# Fitting a minibinder to a helix and loop of a HAD family acid phosphatase

A leucine on the face of a helix, ringed by binder side chains in the starting model, was the landmark of this site on a bacterial HAD family acid phosphatase. The binder was a helical miniprotein of 68 residues. All structures here were computed, and every effect on binding was judged from a predicted interface rather than measured.

Target sequence: MHKAVIFDIDGTLADSRHRLQYIEQQPKQWDKFFSESLKDRYIPAVYNEYKKHKKAGNKIMILTGRPEVQRTITEEWLYKKDIRYDELYMCPNKLTNTPQHEVKEAVILSLILQYKLIAAYDDNELMKPIYNRLNIPFFLVQNNKIKE

Starting binder: SISLPNLITIIVVIMIRFIKKLRKKGIPFTEGELLELIKIVLKETGSKDTKKIERVLRKNAKVYLAHL

Predicted structure:
Amino acid sequence: MHKAVIFDIDGTLADSRHRLQYIEQQPKQWDKFFSESLKDRYIPAVYNEYKKHKKAGNKIMILTGRPEVQRTITEEWLYKKDIRYDELYMCPNKLTNTPQHEVKEAVILSLILQYKLIAAYDDNELMKPIYNRLNIPFFLVQNNKIKE
Amino acid sequence: SISLPNLITIIVVIMIRFIKKLRKKGIPFTEGELLELIKIVLKETGSKDTKKIERVLRKNAKVYLAHL
Repeated sequence: MHKAVIFDIDGTLADSRHRLQYIEQQPKQWDKFFSESLKDRYIPAVYNEYKKHKKAGNKIMILTGRPEVQRTITEEWLYKKDIRYDELYMCPNKLTNTPQHEVKEAVILSLILQYKLIAAYDDNELMKPIYNRLNIPFFLVQNNKIKE
Repeated sequence: SISLPNLITIIVVIMIRFIKKLRKKGIPFTEGELLELIKIVLKETGSKDTKKIERVLRKNAKVYLAHL
């Protein structure tokens, strides 16, 4: 099986903190919060891991909690940052009320049937027990740094 | 229309939730058994027919349901 790595977007590849202001106040400006995602900076520590794996010939899987309705803007951001991926998995519109780590677990379980998953990067601590149970090396991203 | 990757994701979420219900009732279900069930469902559901997917899930989970 081909080797593959998993990257989250928000808080992992993309720094979304500049747009939190739009949802920290009332009324929440969700439209601006999402549209401003095109202005996200990439997180250098994670981008370097992406480049390392890409150069090594590993498959690049992007696994985000962003809903499918945001696919076009998400693909544009990835293109603008020169992030070339083999697959982009987003949250199905029917599952937006399902906890993101449960949706991601479902995708991961389907991926381990096809790929050797050698690394995963996410800022969500709830992913740690999922990756640990599946013996997938997990690297937690916090404050724009890789902790594990 | 629903893409194939999204359909697979929805199926697997349903399977995980079903297994969590079995575990809450004290019926053991290992990660290896889950992966095998997912493989069977993916093999038998080469179609996007949600009724067929539901029938495959119920058929393959029947032995575990008998303990409920």

That leucine, the target's L109, touched binder residues V12, I16, L34, L35 and I38. The binder's first helix also ran past the target's Y89 and its loop from P92 to L95, while binder R17 and K20 formed salt bridges with target E102. Each round altered the parent sequence, meaning the best design so far, and was compared with it.

## The P92 to L95 loop and its surroundings

In round 1, I2R/I10E was predicted to bind more tightly. Binder position 2, in the N-terminal loop, had lacked a steady contact, and now lay against target R71 despite their shared charge. E10, on the first helix, kept the isoleucine's contact with target L95 but gave up P92. An acid may have suited a loop carrying K94, though neither change was tested alone. This became the parent sequence.

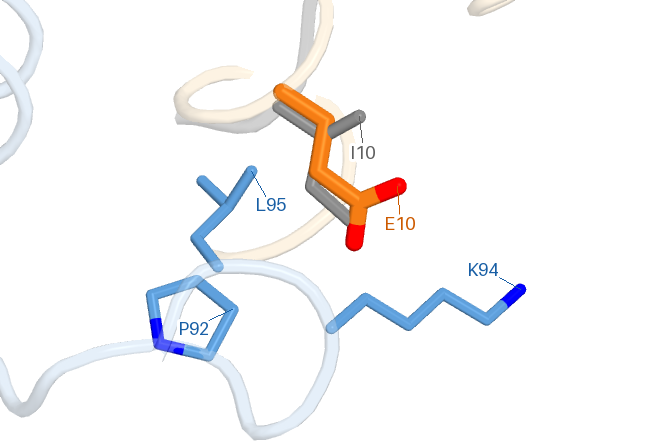
I10E beside target P92, K94 and L95, with the old side chain gray, the new one orange and target residues blue. In every panel, a dashed line is a polar contact in that particular model; the description keeps to bonds found in a majority of the models.

Round 2 tried P5I/N6M, and predicted affinity fell sharply. Binder P5 had grazed target Y89, and N6 had rested on E68 and P92. The variant could not be placed reliably, perhaps because methionine suited the charged E68 less than a polar amide did.

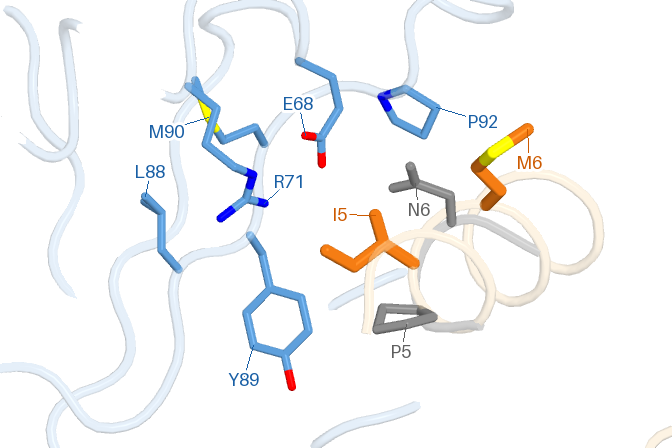
P5I/N6M laid onto the earlier pose, near target E68, R71, Y89 and P92.

R2K/K20R/L35Q, in round 3, was expected to reduce affinity greatly. No trustworthy pose emerged. The first two swaps conserved charge, whereas L35Q put a polar group where the binder's second helix had met target I112 and L113. That made it a plausible but unproven culprit.

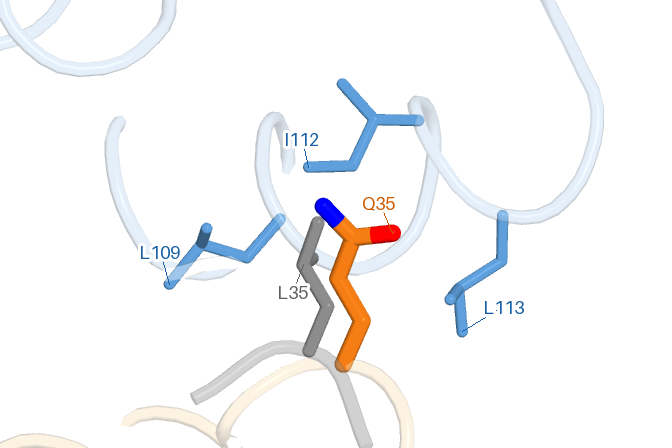
L35Q with target L109, I112 and L113.

With R2V/E10I in round 4, predicted affinity was far lower. The parent sequence had touched target R71 and L95 through these positions, but the variant's placement was uncertain. Contacts did not explain so large a drop for a near return to the starting sequence.

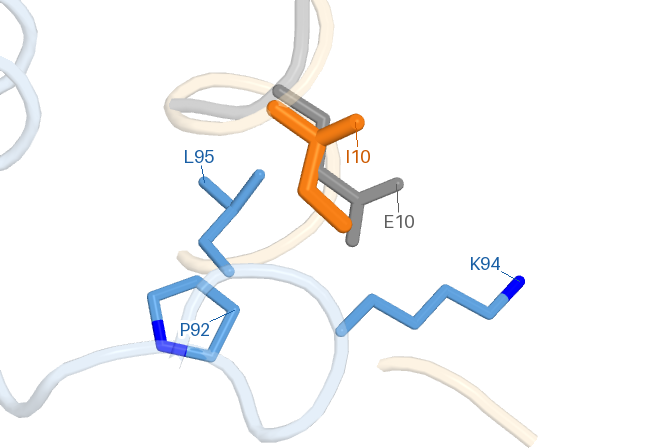
E10I next to target P92, K94 and L95.

Round 5 introduced P5R/N6E/K59I, which was predicted to bind much more tightly. The pose shifted. Binder R5 lay on target Y89 and formed a salt bridge with E87, although it was also close to R71. E6 retained the contacts with target E68 and P92 and hydrogen-bonded to the N93 backbone, despite sitting near another acid. On the third helix, previously uninvolved position 59 reached target L113.

Binder E10 also picked up target K94, while the K20 salt bridge to E102 disappeared. Arginine's long, charge-tipped side chain seemed well matched to a tyrosine and an acid, but the gain belonged to the trio, which was carried forward.

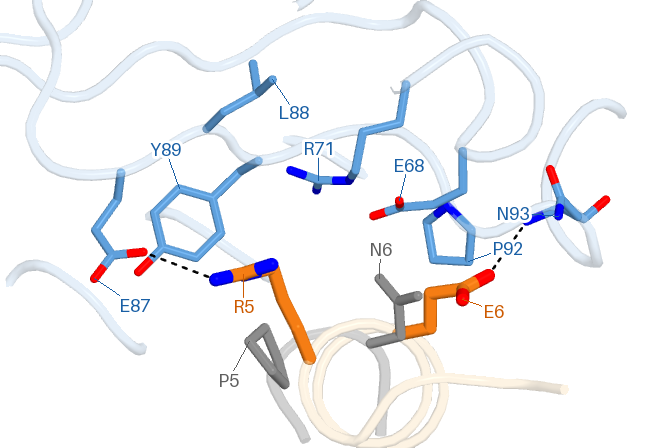
P5R/N6E among target E68, R71, E87, Y89, P92 and N93.

Predicted affinity dropped steeply in round 6 with R5Y/E6H/E10I. The model found no dependable arrangement. Tyrosine could not reproduce the salt bridge to target E87, and both acids facing the target loop were gone, so several losses may have combined.

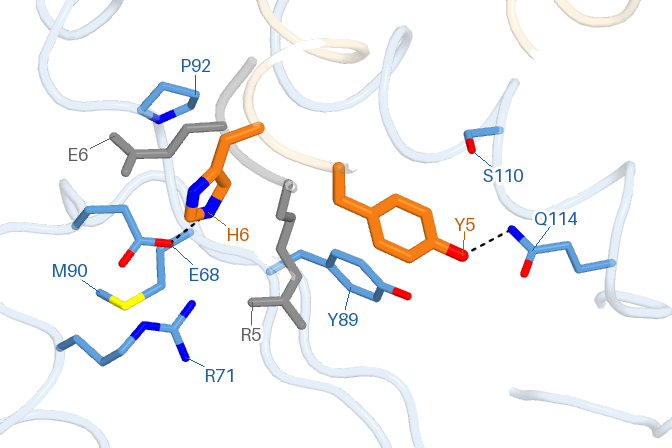
R5Y/E6H near target E68, R71, Y89 and P92.

Round 7's E10L/N60D was predicted to bind far more weakly. Binder E10 had lain against target K94 and L95, while N60, on the third helix, had brushed L109 and S110. Charge beside that leucine may have been costly, but no reliable pose was available to show it.

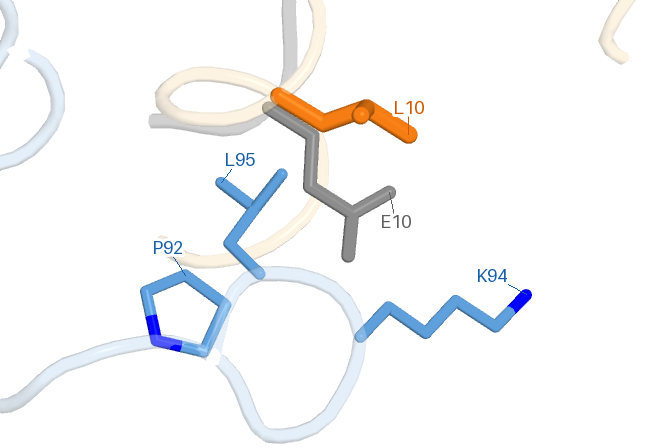
E10L beside target P92, K94 and L95.

## Along the first helix, from P92 to L109

For round 8, V12I/F29Y/V63A gave a much lower predicted affinity. Binder I12 touched target A106 as valine had, and loop position 29 stayed off the interface. Shortening V63 removed its contacts with target I112 and L113, the likeliest source of the loss.

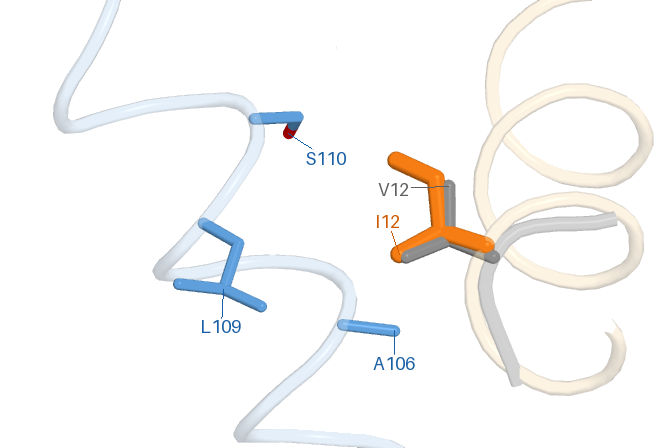
V12I facing target A106, L109 and S110.

E6R/E10K/V13I followed in round 9 and was expected to reduce affinity substantially. It reversed both charges facing the target loop and enlarged a side chain that had touched L95. Repulsion from target K94 was one possible reason, though the pose was too uncertain to tell.

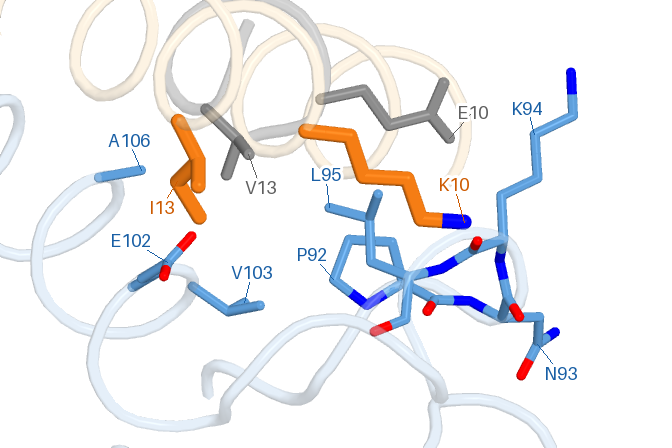
E10K/V13I laid onto the earlier pose, near target P92, K94, L95 and A106.

In round 10, R2M/I8F/I16L sent predicted affinity well down. Binder M2 touched target K94 without arginine's like charge, F8 pressed on S110 where isoleucine had only skimmed it, and L16 preserved contacts with E105, A106 and L109. Nothing in these contacts accounted for the decline.

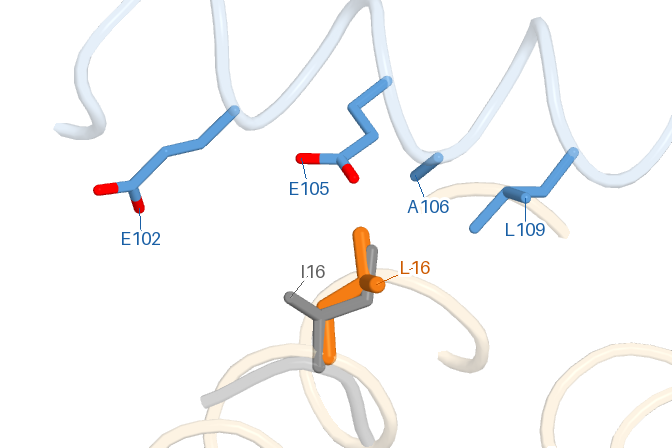
I16L against target E102, E105, A106 and L109.

Round 11 brought E6L/V13T/R17I, predicted to bind much more weakly. Binder L6 moved from target E68, P92 and N93 to Y89, which R5 no longer touched. T13 kept target L95 and added A106. I17 touched target T98 and E102 but could not form arginine's salt bridge. A new pairing of binder K20 with target E105 apparently did not compensate.

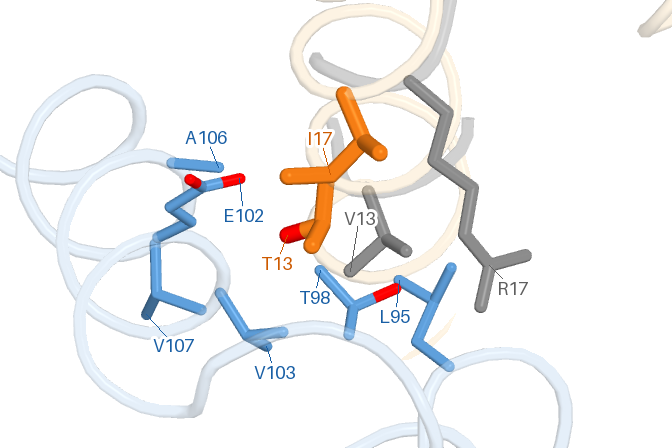
V13T/R17I near target L95, T98, E102 and A106, with the old binder laid onto the new pose.

## The L109 to L113 face and the binder's outer positions

V41T/N60Y, in round 12, had a far lower predicted affinity. Binder Y60 settled on target S110 and L113, position 41 remained out of contact, and E6 lost its hydrogen bond to target N93. A polar threonine may have unsettled the binder's second helix, but the contacts gave no clear answer.

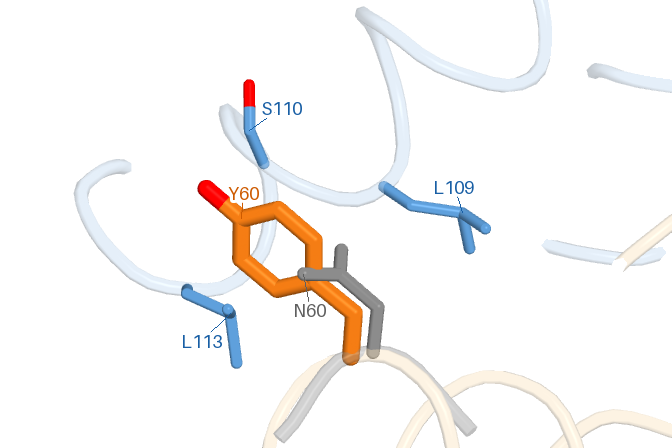
N60Y with target L109, S110 and L113.

Round 13 tested K25R/S47V, and predicted affinity fell a long way. Neither position, on the first helix and in a loop respectively, steadily touched the target before or after. Binder V13 lost target L95 while other contacts formed, so any cause was presumably indirect.

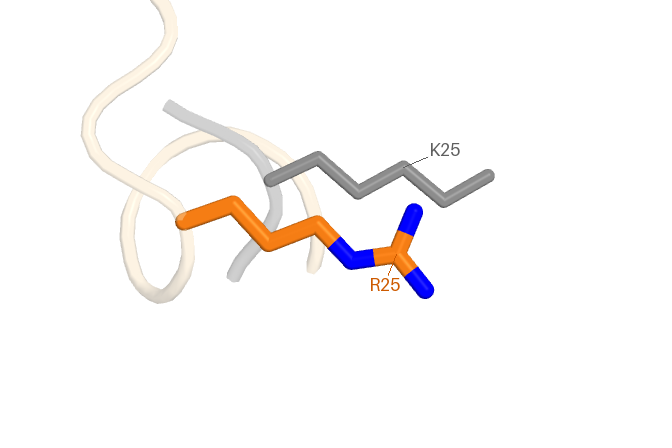
K25R, with no target residue close enough to draw.

Round 14 combined V12I/I27E/N60Y, which was expected to enhance affinity. Binder I12 extended beyond target A106 to L109 and S110. Y60 turned asparagine's glancing contact into packing on those same two residues, with a hydrogen bond to the S110 backbone. Loop residue 27 stayed off the target. Binder V63 gained L109, while I16 lost A106 and L109, and E6 lost its bond to N93.

V12I and N60Y had each appeared in a losing variant, so their value may have depended on each other or on the accompanying changes. All three changes entered the parent sequence.

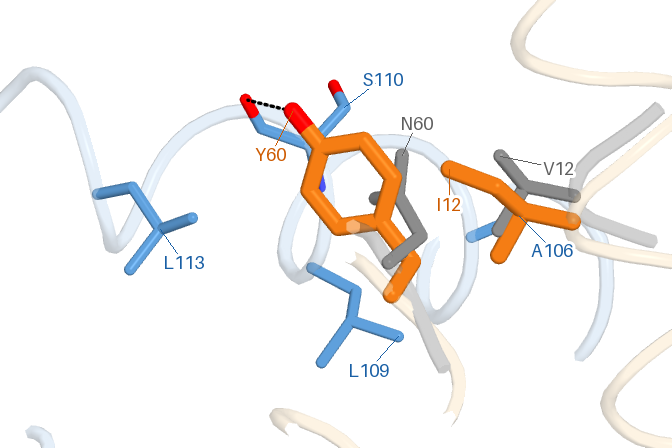
V12I/N60Y against target A106, L109, S110 and L113.

With E33S/K52F/Y60L in round 15, predicted affinity was much lower. Binder positions 33 and 52 made no steady target contact either way. L60 touched target L109 and L113 but lost S110 and its hydrogen bond, and V63 slipped off L109. This suggested that tyrosine offered more here than a hydrophobic surface.

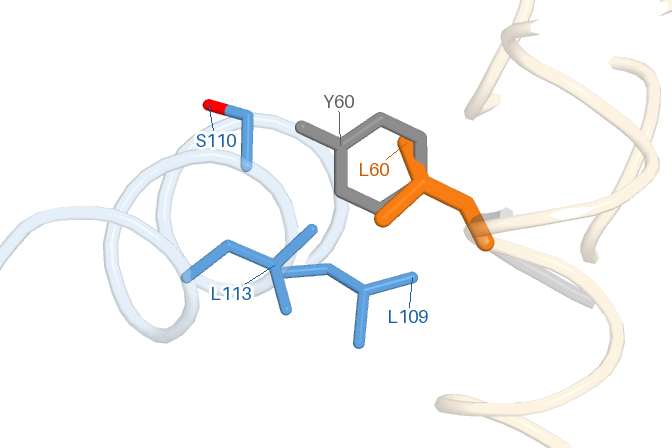
Y60L beside target L109, S110 and L113.

## The third helix and the K94 loop

E6D/E10R/Y64R, tried in round 16, was predicted to bind far more weakly. It shortened the acid at target P92, put positive charge by K94, and replaced a ring that had rested on L109. Any of these could have mattered, and no convincing complex was modelled.

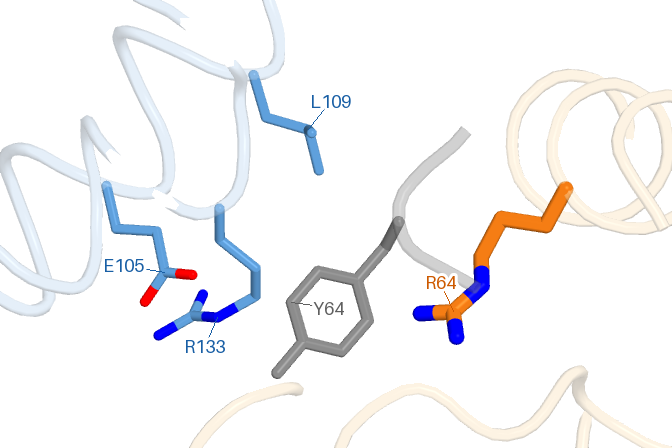
Y64R laid onto the earlier pose, near target E105, L109 and R133.

In round 17, E10N/Y64E/H67D lowered predicted affinity greatly. Besides neutralizing position 10, it put acids where the binder's third helix had touched target L109 and L134. Carboxylates usually make poor partners for leucines, though the unresolved pose left this an inference.

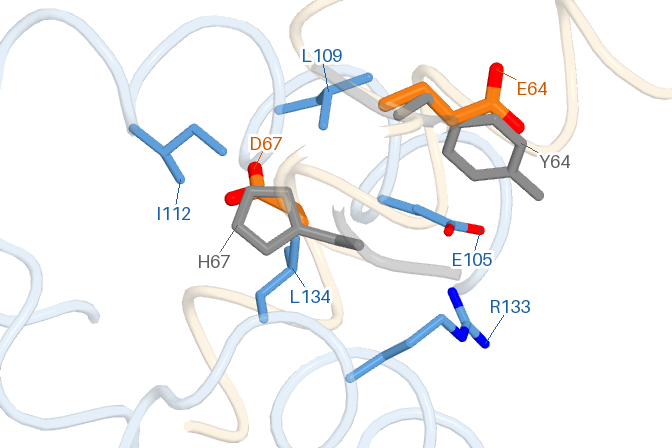
Y64E/H67D laid onto the earlier pose, near target E105, L109, R133 and L134.

Round 18 made E10I/S47N, and predicted affinity was essentially unchanged. Binder I10 touched target K94 and L95 just as glutamate had, and position 47 stayed out of contact. Binder R2 moved from K94 toward R71, and E44 and T45 lost their backbone hydrogen bonds to K94. An acid at position 10 therefore seemed dispensable in this setting. The parent sequence was retained.

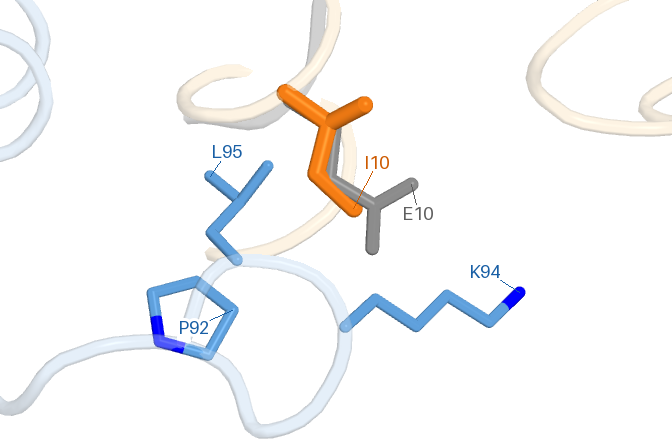
E10I against target P92, K94 and L95.

## The whole interface

The best design came from round 14 and carried I2R/P5R/N6E/I10E/V12I/I27E/K59I/N60Y. Its interface was modelled with confidence, and it was predicted to bind much more tightly than the starting binder.

Final binder: SRSLRELITEIIVIMIRFIKKLRKKGEPFTEGELLELIKIVLKETGSKDTKKIERVLRIYAKVYLAHL

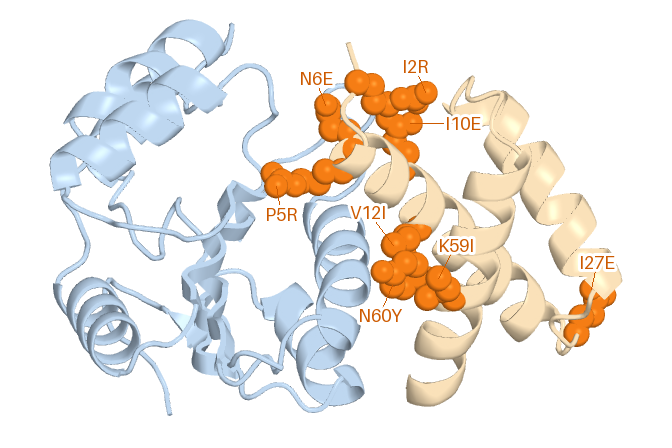
The final complex, with the target pale blue, the binder pale orange and side chains that differ from the start as orange spheres.

Since no change was tested alone, the preferences below came from combinations. The predictions favored hydrophobic cover over the target's helical face: binder I12 at A106 and L109, V63 at L109, I112 and L113, and Y64 at L109. Alongside these, they favored a tyrosine at position 60 able to bond to the S110 backbone, with H67 against target L134.

Around that patch, they favored binder arginines at positions 5 and 17, paired with target E87 and E102. Along the target loop, the preferred arrangement had binder E6 and T9 at P92 and V13 at L95. Position 10 accepted glutamate or, in one background, isoleucine against K94 and L95.

The predictions disfavored combinations that put positive charge at binder positions 6 and 10, removed either arginine salt bridge, shrank V63, or placed charged side chains against target L109 and L134. Even changes away from the interface could carry a large predicted cost.